Reshaping a minibinder against a phage tail assembly protein

An isoleucine on one helix of this phage tail assembly protein sits among small, greasy neighbours: a proline, an alanine and a valine. The starting design, a 66-residue minibinder, laid both of its helices against that patch and reached charged residues around its rim.

Target: MVQVRVHETPSAVAESPVKSDQVRDASGRVITLRELDPVQESRLTVAVGPEMAINVMYMNMYAFPAAAVADIDGEEYPLPQNPKQIEGMLAILGKSGLKAISASLRARAKDEDDEATATAAKN

Starting binder: SRALSLLKQFMRQARMLIRLLEKKKKNKDDDDDDDDDDDIEYNAKNFFRNAPAILAMIERELEKEQ

This is the structural model for those sequences.
Amino acid sequence: MVQVRVHETPSAVAESPVKSDQVRDASGRVITLRELDPVQESRLTVAVGPEMAINVMYMNMYAFPAAAVADIDGEEYPLPQNPKQIEGMLAILGKSGLKAISASLRARAKDEDDEATATAAKN
Amino acid sequence: SRALSLLKQFMRQARMLIRLLEKKKKNKDDDDDDDDDDDIEYNAKNFFRNAPAILAMIERELEKEQ
């Protein structure tokens, strides 16, 4: 009989395979990403305030990656509700975490576009 | 007013993204190590998807200024 896991240990060690909703950053942390639906995206936009929400570099480099974090090595994080919570997540992630999350978010957006185009071109 | 200033900032950002998208589609020979086309398209998609929420916030600011 195949045994899968034991609860007393962390859910993953640095060399374990990651699930499809997870990324591993350069420091070895396993970060679980949430998909934001339109309501959650709207709430994030309001939470940062209009001056920052207009700034596309801030939103895409910092706010969206921070909001995408659901879990880091088993510790859960809620959707940020204000700029201080965004800054707190950025401090936890650092450059290594942000780079991994940003690359994953861009790759997922590209995959969705490519699949839509391929489906339309099939006809 | 704050609302007017926000609207001007919004329009400036929107115009810049549209111009960058148009230049990227015409200048395919300018290729760097990174996928520059993916970055600008990703940025523009996110900005315009969130634009209704941004405009709603600006409209509320106008109402406060009555």

Every structure and binding outcome here was computed, and none was measured. Each step changed the parent, meaning the best design up to that point, and was compared with it.

Step 1. I54F enlarged the binder's Ile54, a helix 2 residue that lay against the target's Ala53 and its own namesake, target Ile54. Predicted affinity was far lower, and the change was dropped. The variant could not be placed reliably on the target, so perhaps a rigid aromatic ring was too bulky for this spot.

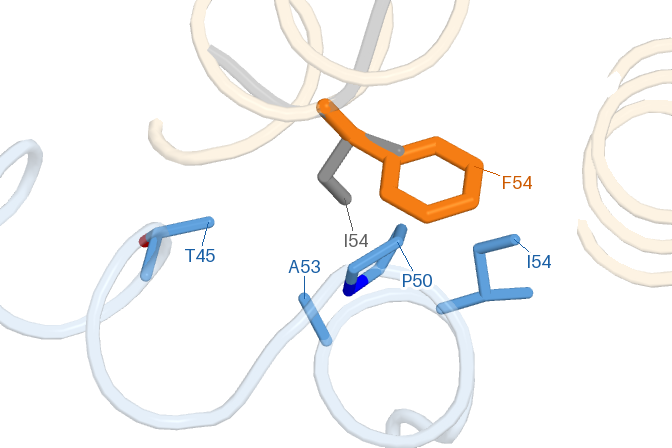
I54F laid onto the parent's pose near target Thr45, Pro50, Ala53 and Ile54, with the old side chain gray, the new one orange and the target's residues blue. These views use one predicted model apiece and draw its polar contacts as dashes; a bond that most other predictions lack is treated as absent in the text.

Step 2. D39I removed the charge from binder Asp39, which formed a salt bridge from helix 2 to target Arg106. Predicted affinity hardly moved, and the parent stayed. Isoleucine still rested on the arginine, while binder Leu17 lost touch with target Val56. The salt bridge may have been worth little, as is common for charge pairs exposed to water.

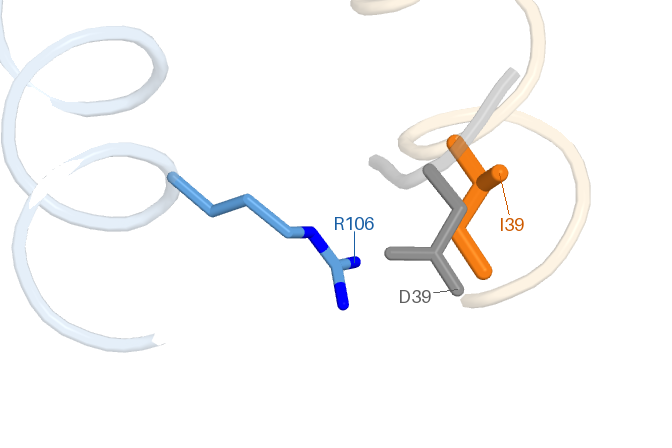
D39I beside target Arg106.

Step 3. N50L replaced binder Asn50, on helix 2, which only grazed target Glu41, Thr45 and Phe64. Predicted affinity rose, and this variant became the parent. Leu50 settled against the ring of target Phe64. A hydrocarbon side chain probably suited that aromatic surface better than an amide, which gives up favorable contacts with water when buried.

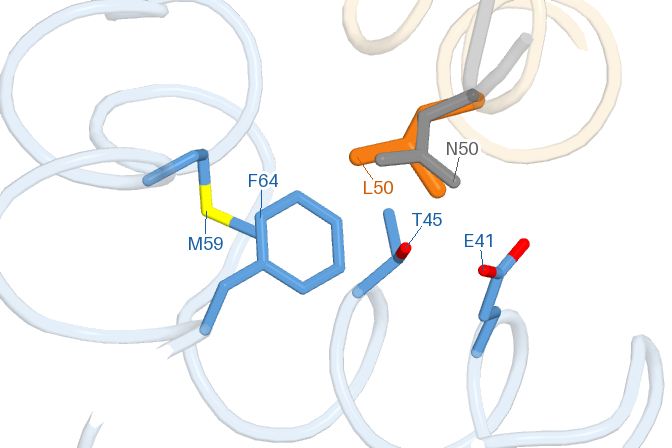
N50L among target Glu41, Thr45, Met59 and Phe64.

Step 4. Q13E + N46G altered both binder helices. Gln13 had leaned on target Val56, while Asn46 hydrogen-bonded to target Asn60 and touched Phe64. The pair was discarded, with much lower predicted affinity. Glu13 gained a hydrogen bond to the backbone of target Val56, but Gly46 lost both of the asparagine's partners, and binder Phe47 left target Ile54. Glycine also weakens helices, making it a plausible cause, though neither change was tried alone.

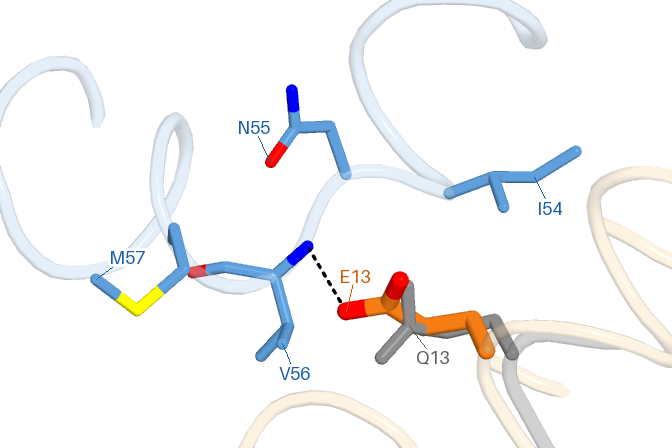
Q13E near target Ile54, Asn55, Val56 and Met57.

Step 5. R2K exchanged one positive residue for another at the start of binder helix 1, where Arg2 paired with target Glu51. Predicted affinity came out lower, so arginine stayed. Lys2 made the same salt bridge, and the contacts therefore do not explain the loss. Arginine's broader charged tip may engage the glutamate better.

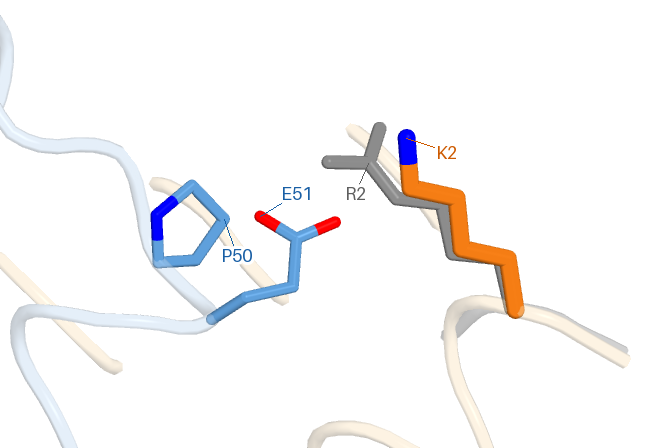
R2K next to target Pro50 and Glu51.

Step 6. D39I + M57Q changed two positions on binder helix 2: Asp39, the partner of target Arg106, and Met57, which covered target Thr45, Val46 and Pro50. Predicted affinity was about level with the parent's, and neither change was kept. Ile39 lay on the arginine. Gln57 still touched target Val46 and Pro50 and hydrogen-bonded to both the side chain and backbone of Thr45. Since D39I alone had been neutral, these bonds may have roughly repaid the loss of a greasy side chain.

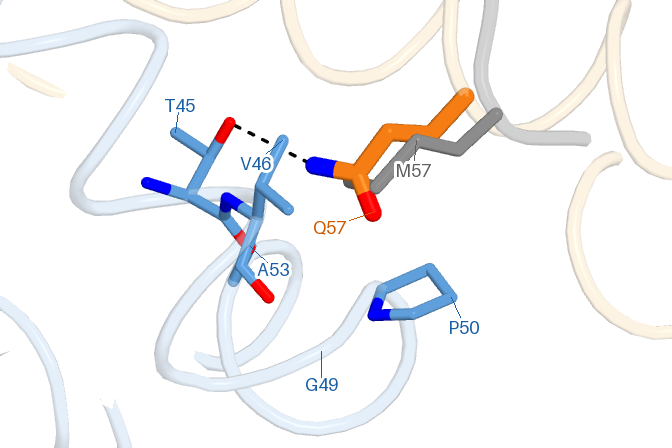
M57Q with target Thr45, Val46, Gly49, Pro50 and Ala53.

Step 7. D39L put leucine in place of the binder aspartate facing target Arg106. There was no real change in predicted affinity, and Asp39 remained. Leu39 rested against the arginine, and binder Tyr42 picked up target Leu105. As with isoleucine, nonpolar contact seemed an even trade for the salt bridge.

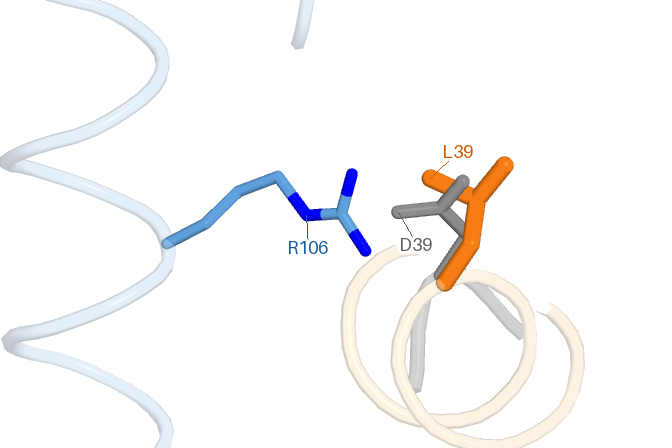
D39L alongside target Arg106.

Step 8. D38Q + L50S replaced binder Asp38, which just brushed target Arg106, and Leu50, which sat on target Phe64. Predicted affinity fell steeply, and the variant was set aside. Gln38 stayed marginal, while Ser50 touched target Val56 instead of the ring. The whole binder shifted, with Arg2 losing target Glu51 and Leu6 losing both Pro50 and Glu51. Giving up the leucine is the likelier cause in light of step 3, although the pair cannot prove it.

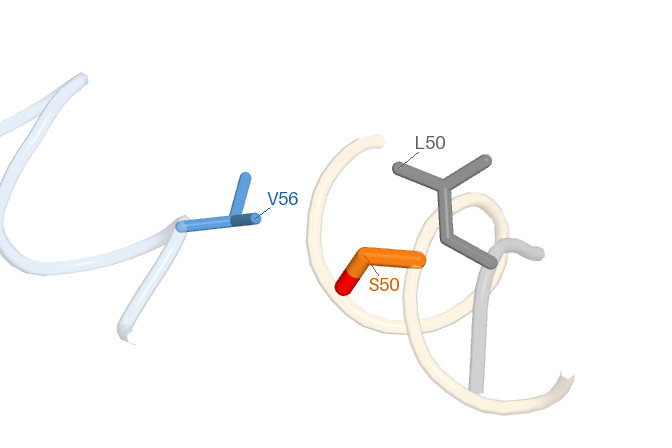
L50S near target Val56, with the old binder laid onto the new pose.

Step 9. L6E + N46L swapped polarity at two binder positions. Leu6, on helix 1, had lain across target Pro50 and Glu51, and Asn46 had hydrogen-bonded to target Asn60 beside Phe64. The result was a far lower predicted affinity, and the parent held. Glu6 brought its negative charge close to target Glu51. Leu46 spread over target Val56, Met59, Asn60 and Phe64 but gave up the hydrogen bond. Repulsion, the missing bond or both could have been responsible.

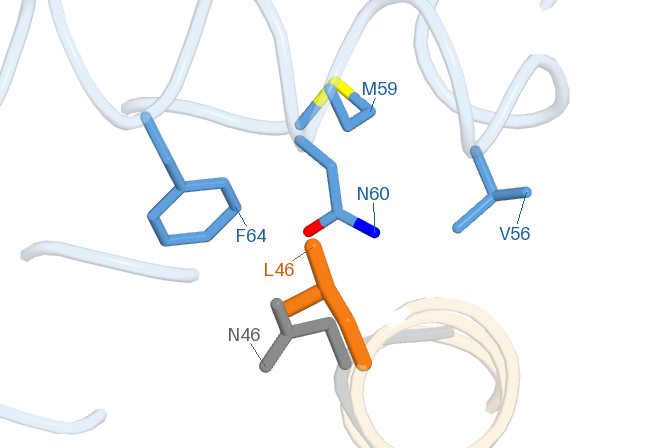
N46L among target Val56, Met59, Asn60 and Phe64.

Step 10. Q9V + F47I put smaller, branched residues at two binder positions bearing on target Ile54: Gln9 on helix 1, and Phe47 on helix 2, which also touched target Val56. Predicted affinity dropped sharply, and both were rejected. No dependable bound arrangement emerged. Shortening both side chains may have left the target's hydrophobic patch poorly covered.

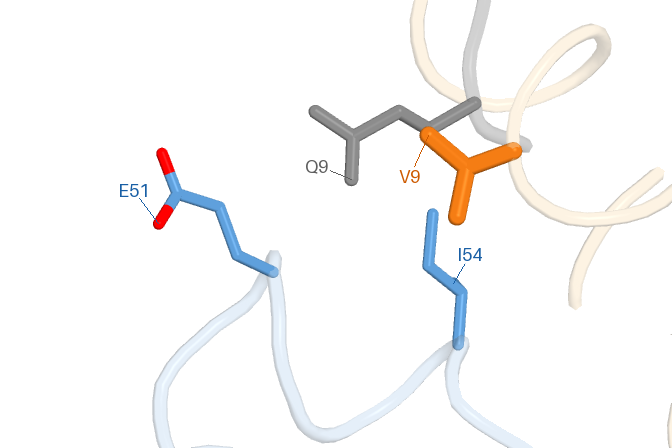
Q9V near target Glu51 and Ile54.

Step 11. F47S changed only binder Phe47, the ring lying on target Ile54 and Val56. With predicted affinity far below the parent's, phenylalanine was retained. Again the complex had no trustworthy pose. This single change showed that the position mattered in its own right, probably because a large ring fills space that a small, polar serine cannot.

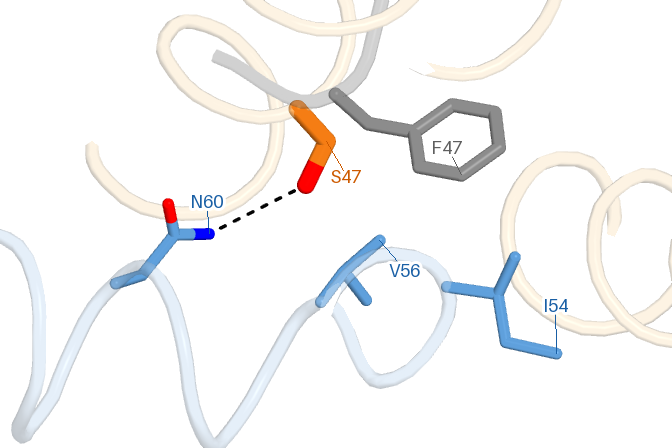
F47S with target Ile54, Val56 and Asn60.

Step 12. L6V + D38G shortened binder Leu6, over target Pro50 and Glu51, and removed the side chain of Asp38, at the fringe of target Arg106. Predicted affinity was much lower, and the pair went no further. Val6 kept the same partners and Gly38 had no stable contact, so the interface offers little explanation. Both new residues favor helices less than those they replaced, which may have counted.

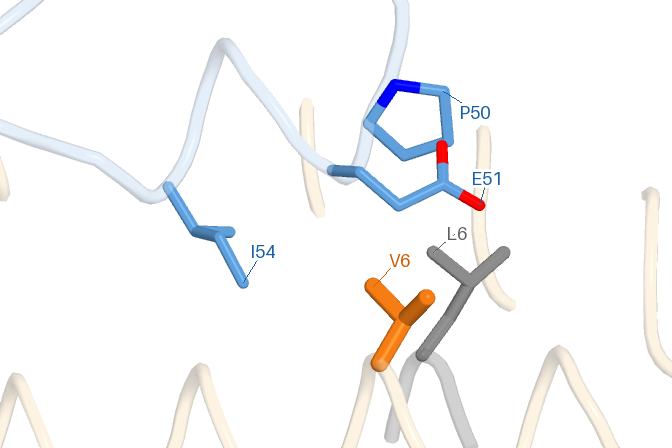
L6V beside target Pro50, Glu51 and Ile54.

Step 13. N43M + A53V enlarged two residues on binder helix 2. Asn43 had touched target Val56 and hydrogen-bonded to Asn60, and Ala53 had rested on target Thr45. The pair gave higher predicted affinity and became the new parent. Met43 stretched across target Val56, Met57 and Asn60, while Val53 reached target Ser42 as well as Thr45. Binder Leu6 also gained target Ile54, and binder Met57 gained target Gly49. Broader nonpolar contact apparently outweighed the lost hydrogen bond, though the credit cannot be divided between the changes.

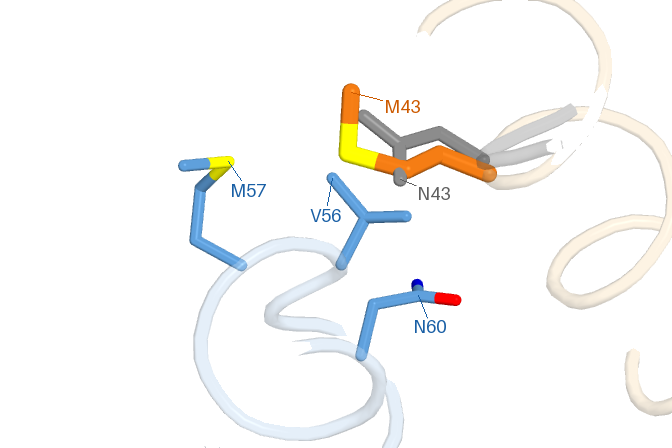
N43M against target Val56, Met57 and Asn60.

Step 14. L4A + D34T involved binder Leu4 on helix 1 and Asp34 in the loop, neither in lasting contact with the target. Predicted affinity stayed about the same, and the parent was unchanged. The replacements also stood clear of the target, which probably explains the small effect.

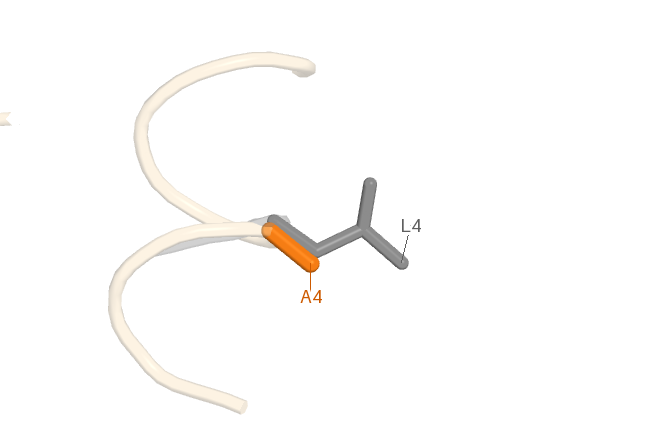
L4A, with no target residue close enough to draw.

Step 15. R15K + D39E preserved charge at binder Arg15, on helix 1 away from the interface, and at Asp39, paired with target Arg106. Neither was carried forward, as predicted affinity was essentially unchanged. Lys15 found no partner and Glu39 kept the salt bridge, consistent with a tolerant position 39.

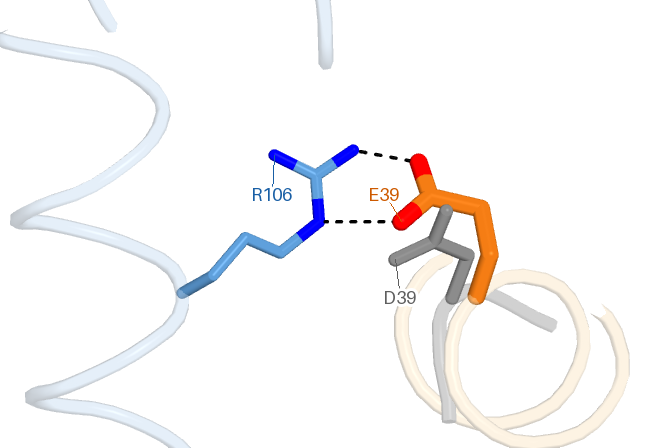
D39E facing target Arg106.

Step 16. R2M + L6I altered binder helix 1, where Arg2 paired with target Glu51 and Leu6 touched target Pro50, Glu51 and Ile54. A large fall in predicted affinity ruled the variant out. Met2 only skimmed the glutamate. Ile6 kept the leucine's partners, but binder Ile54 lost contact with target Ile54. The missing salt bridge is a reasonable suspect, though isoleucine's different branching may also have disturbed the fit.

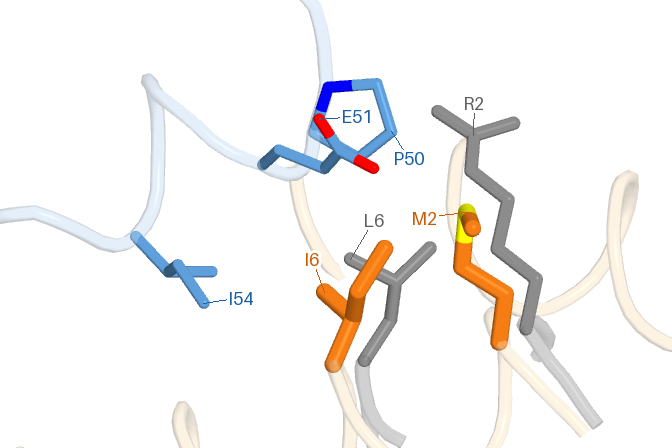
R2M + L6I near target Pro50, Glu51 and Ile54.

Step 17. N46L + I54F replaced binder Asn46, which bonded to target Asn60 and touched Phe64, and binder Ile54, which met target Ala53 and Ile54. Predicted affinity was far lower, leaving the parent in place, and the binding mode was too uncertain to read. I54F had done this alone in step 1, so the result says little about Leu46.

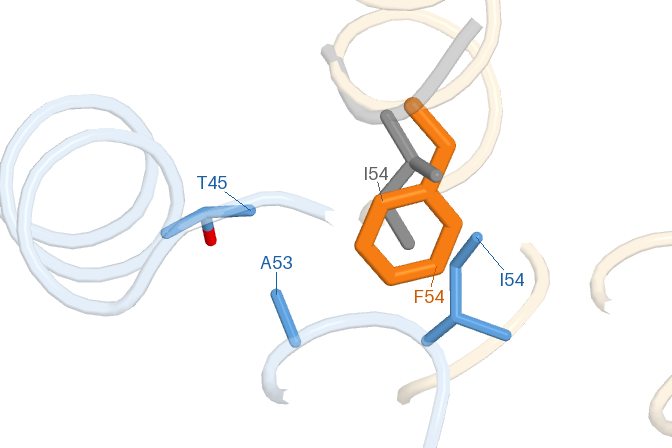
I54F beside target Thr45, Ala53 and Ile54.

Step 18. D35E lengthened binder Asp35, a helix 2 residue with no regular partner on the target. It made no appreciable difference to predicted affinity and was not adopted. Glu35 found no partner either, so the extra length presumably just extended into water.

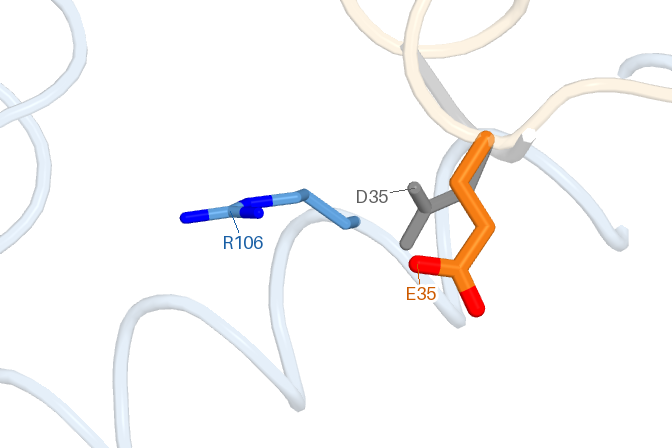
D35E with target Arg106.

The best design overall came from step 13 and carried N43M + N50L + A53V. Its predicted affinity was far higher than the starting design's, and its interface was modelled with confidence.

Final binder: SRALSLLKQFMRQARMLIRLLEKKKKNKDDDDDDDDDDDIEYMAKNFFRLAPVILAMIERELEKEQ

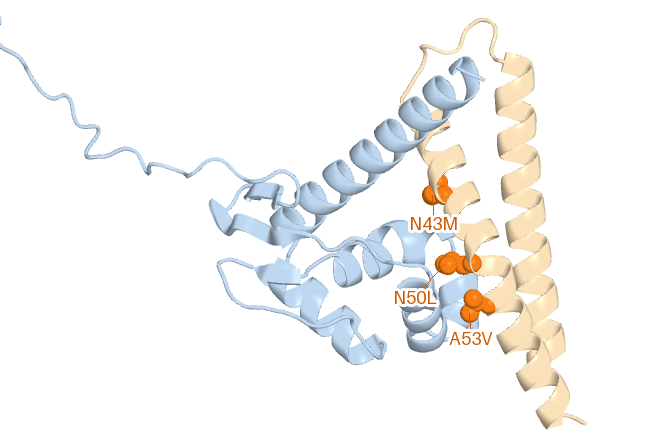
The final complex, with the target pale blue, the binder pale orange and the side chains that differ from the start as orange spheres.

The predictions favor a binder that covers this target's hydrophobic patch with well-fitted nonpolar side chains. Binder Phe47 and Ile54 belong against target Ile54, and Leu50 against target Phe64; these have the support of single changes. Met43 over target Val56 and Met57, and Val53 over target Ser42 and Thr45, are favored as a pair.

Around that core, the predictions prefer binder Arg2 to lysine opposite target Glu51. They also suggest keeping binder Leu6 on target Pro50 and Asn46 bonded to target Asn60, although those positions were only changed in combination. Binder position 39 accepted acidic or aliphatic side chains, and position 57 accepted glutamine as well as methionine. The things to avoid are a bulky ring at binder position 54, a small polar residue at 47 and, less certainly, serine at 50, glycine in the helices or a negative charge next to target Glu51.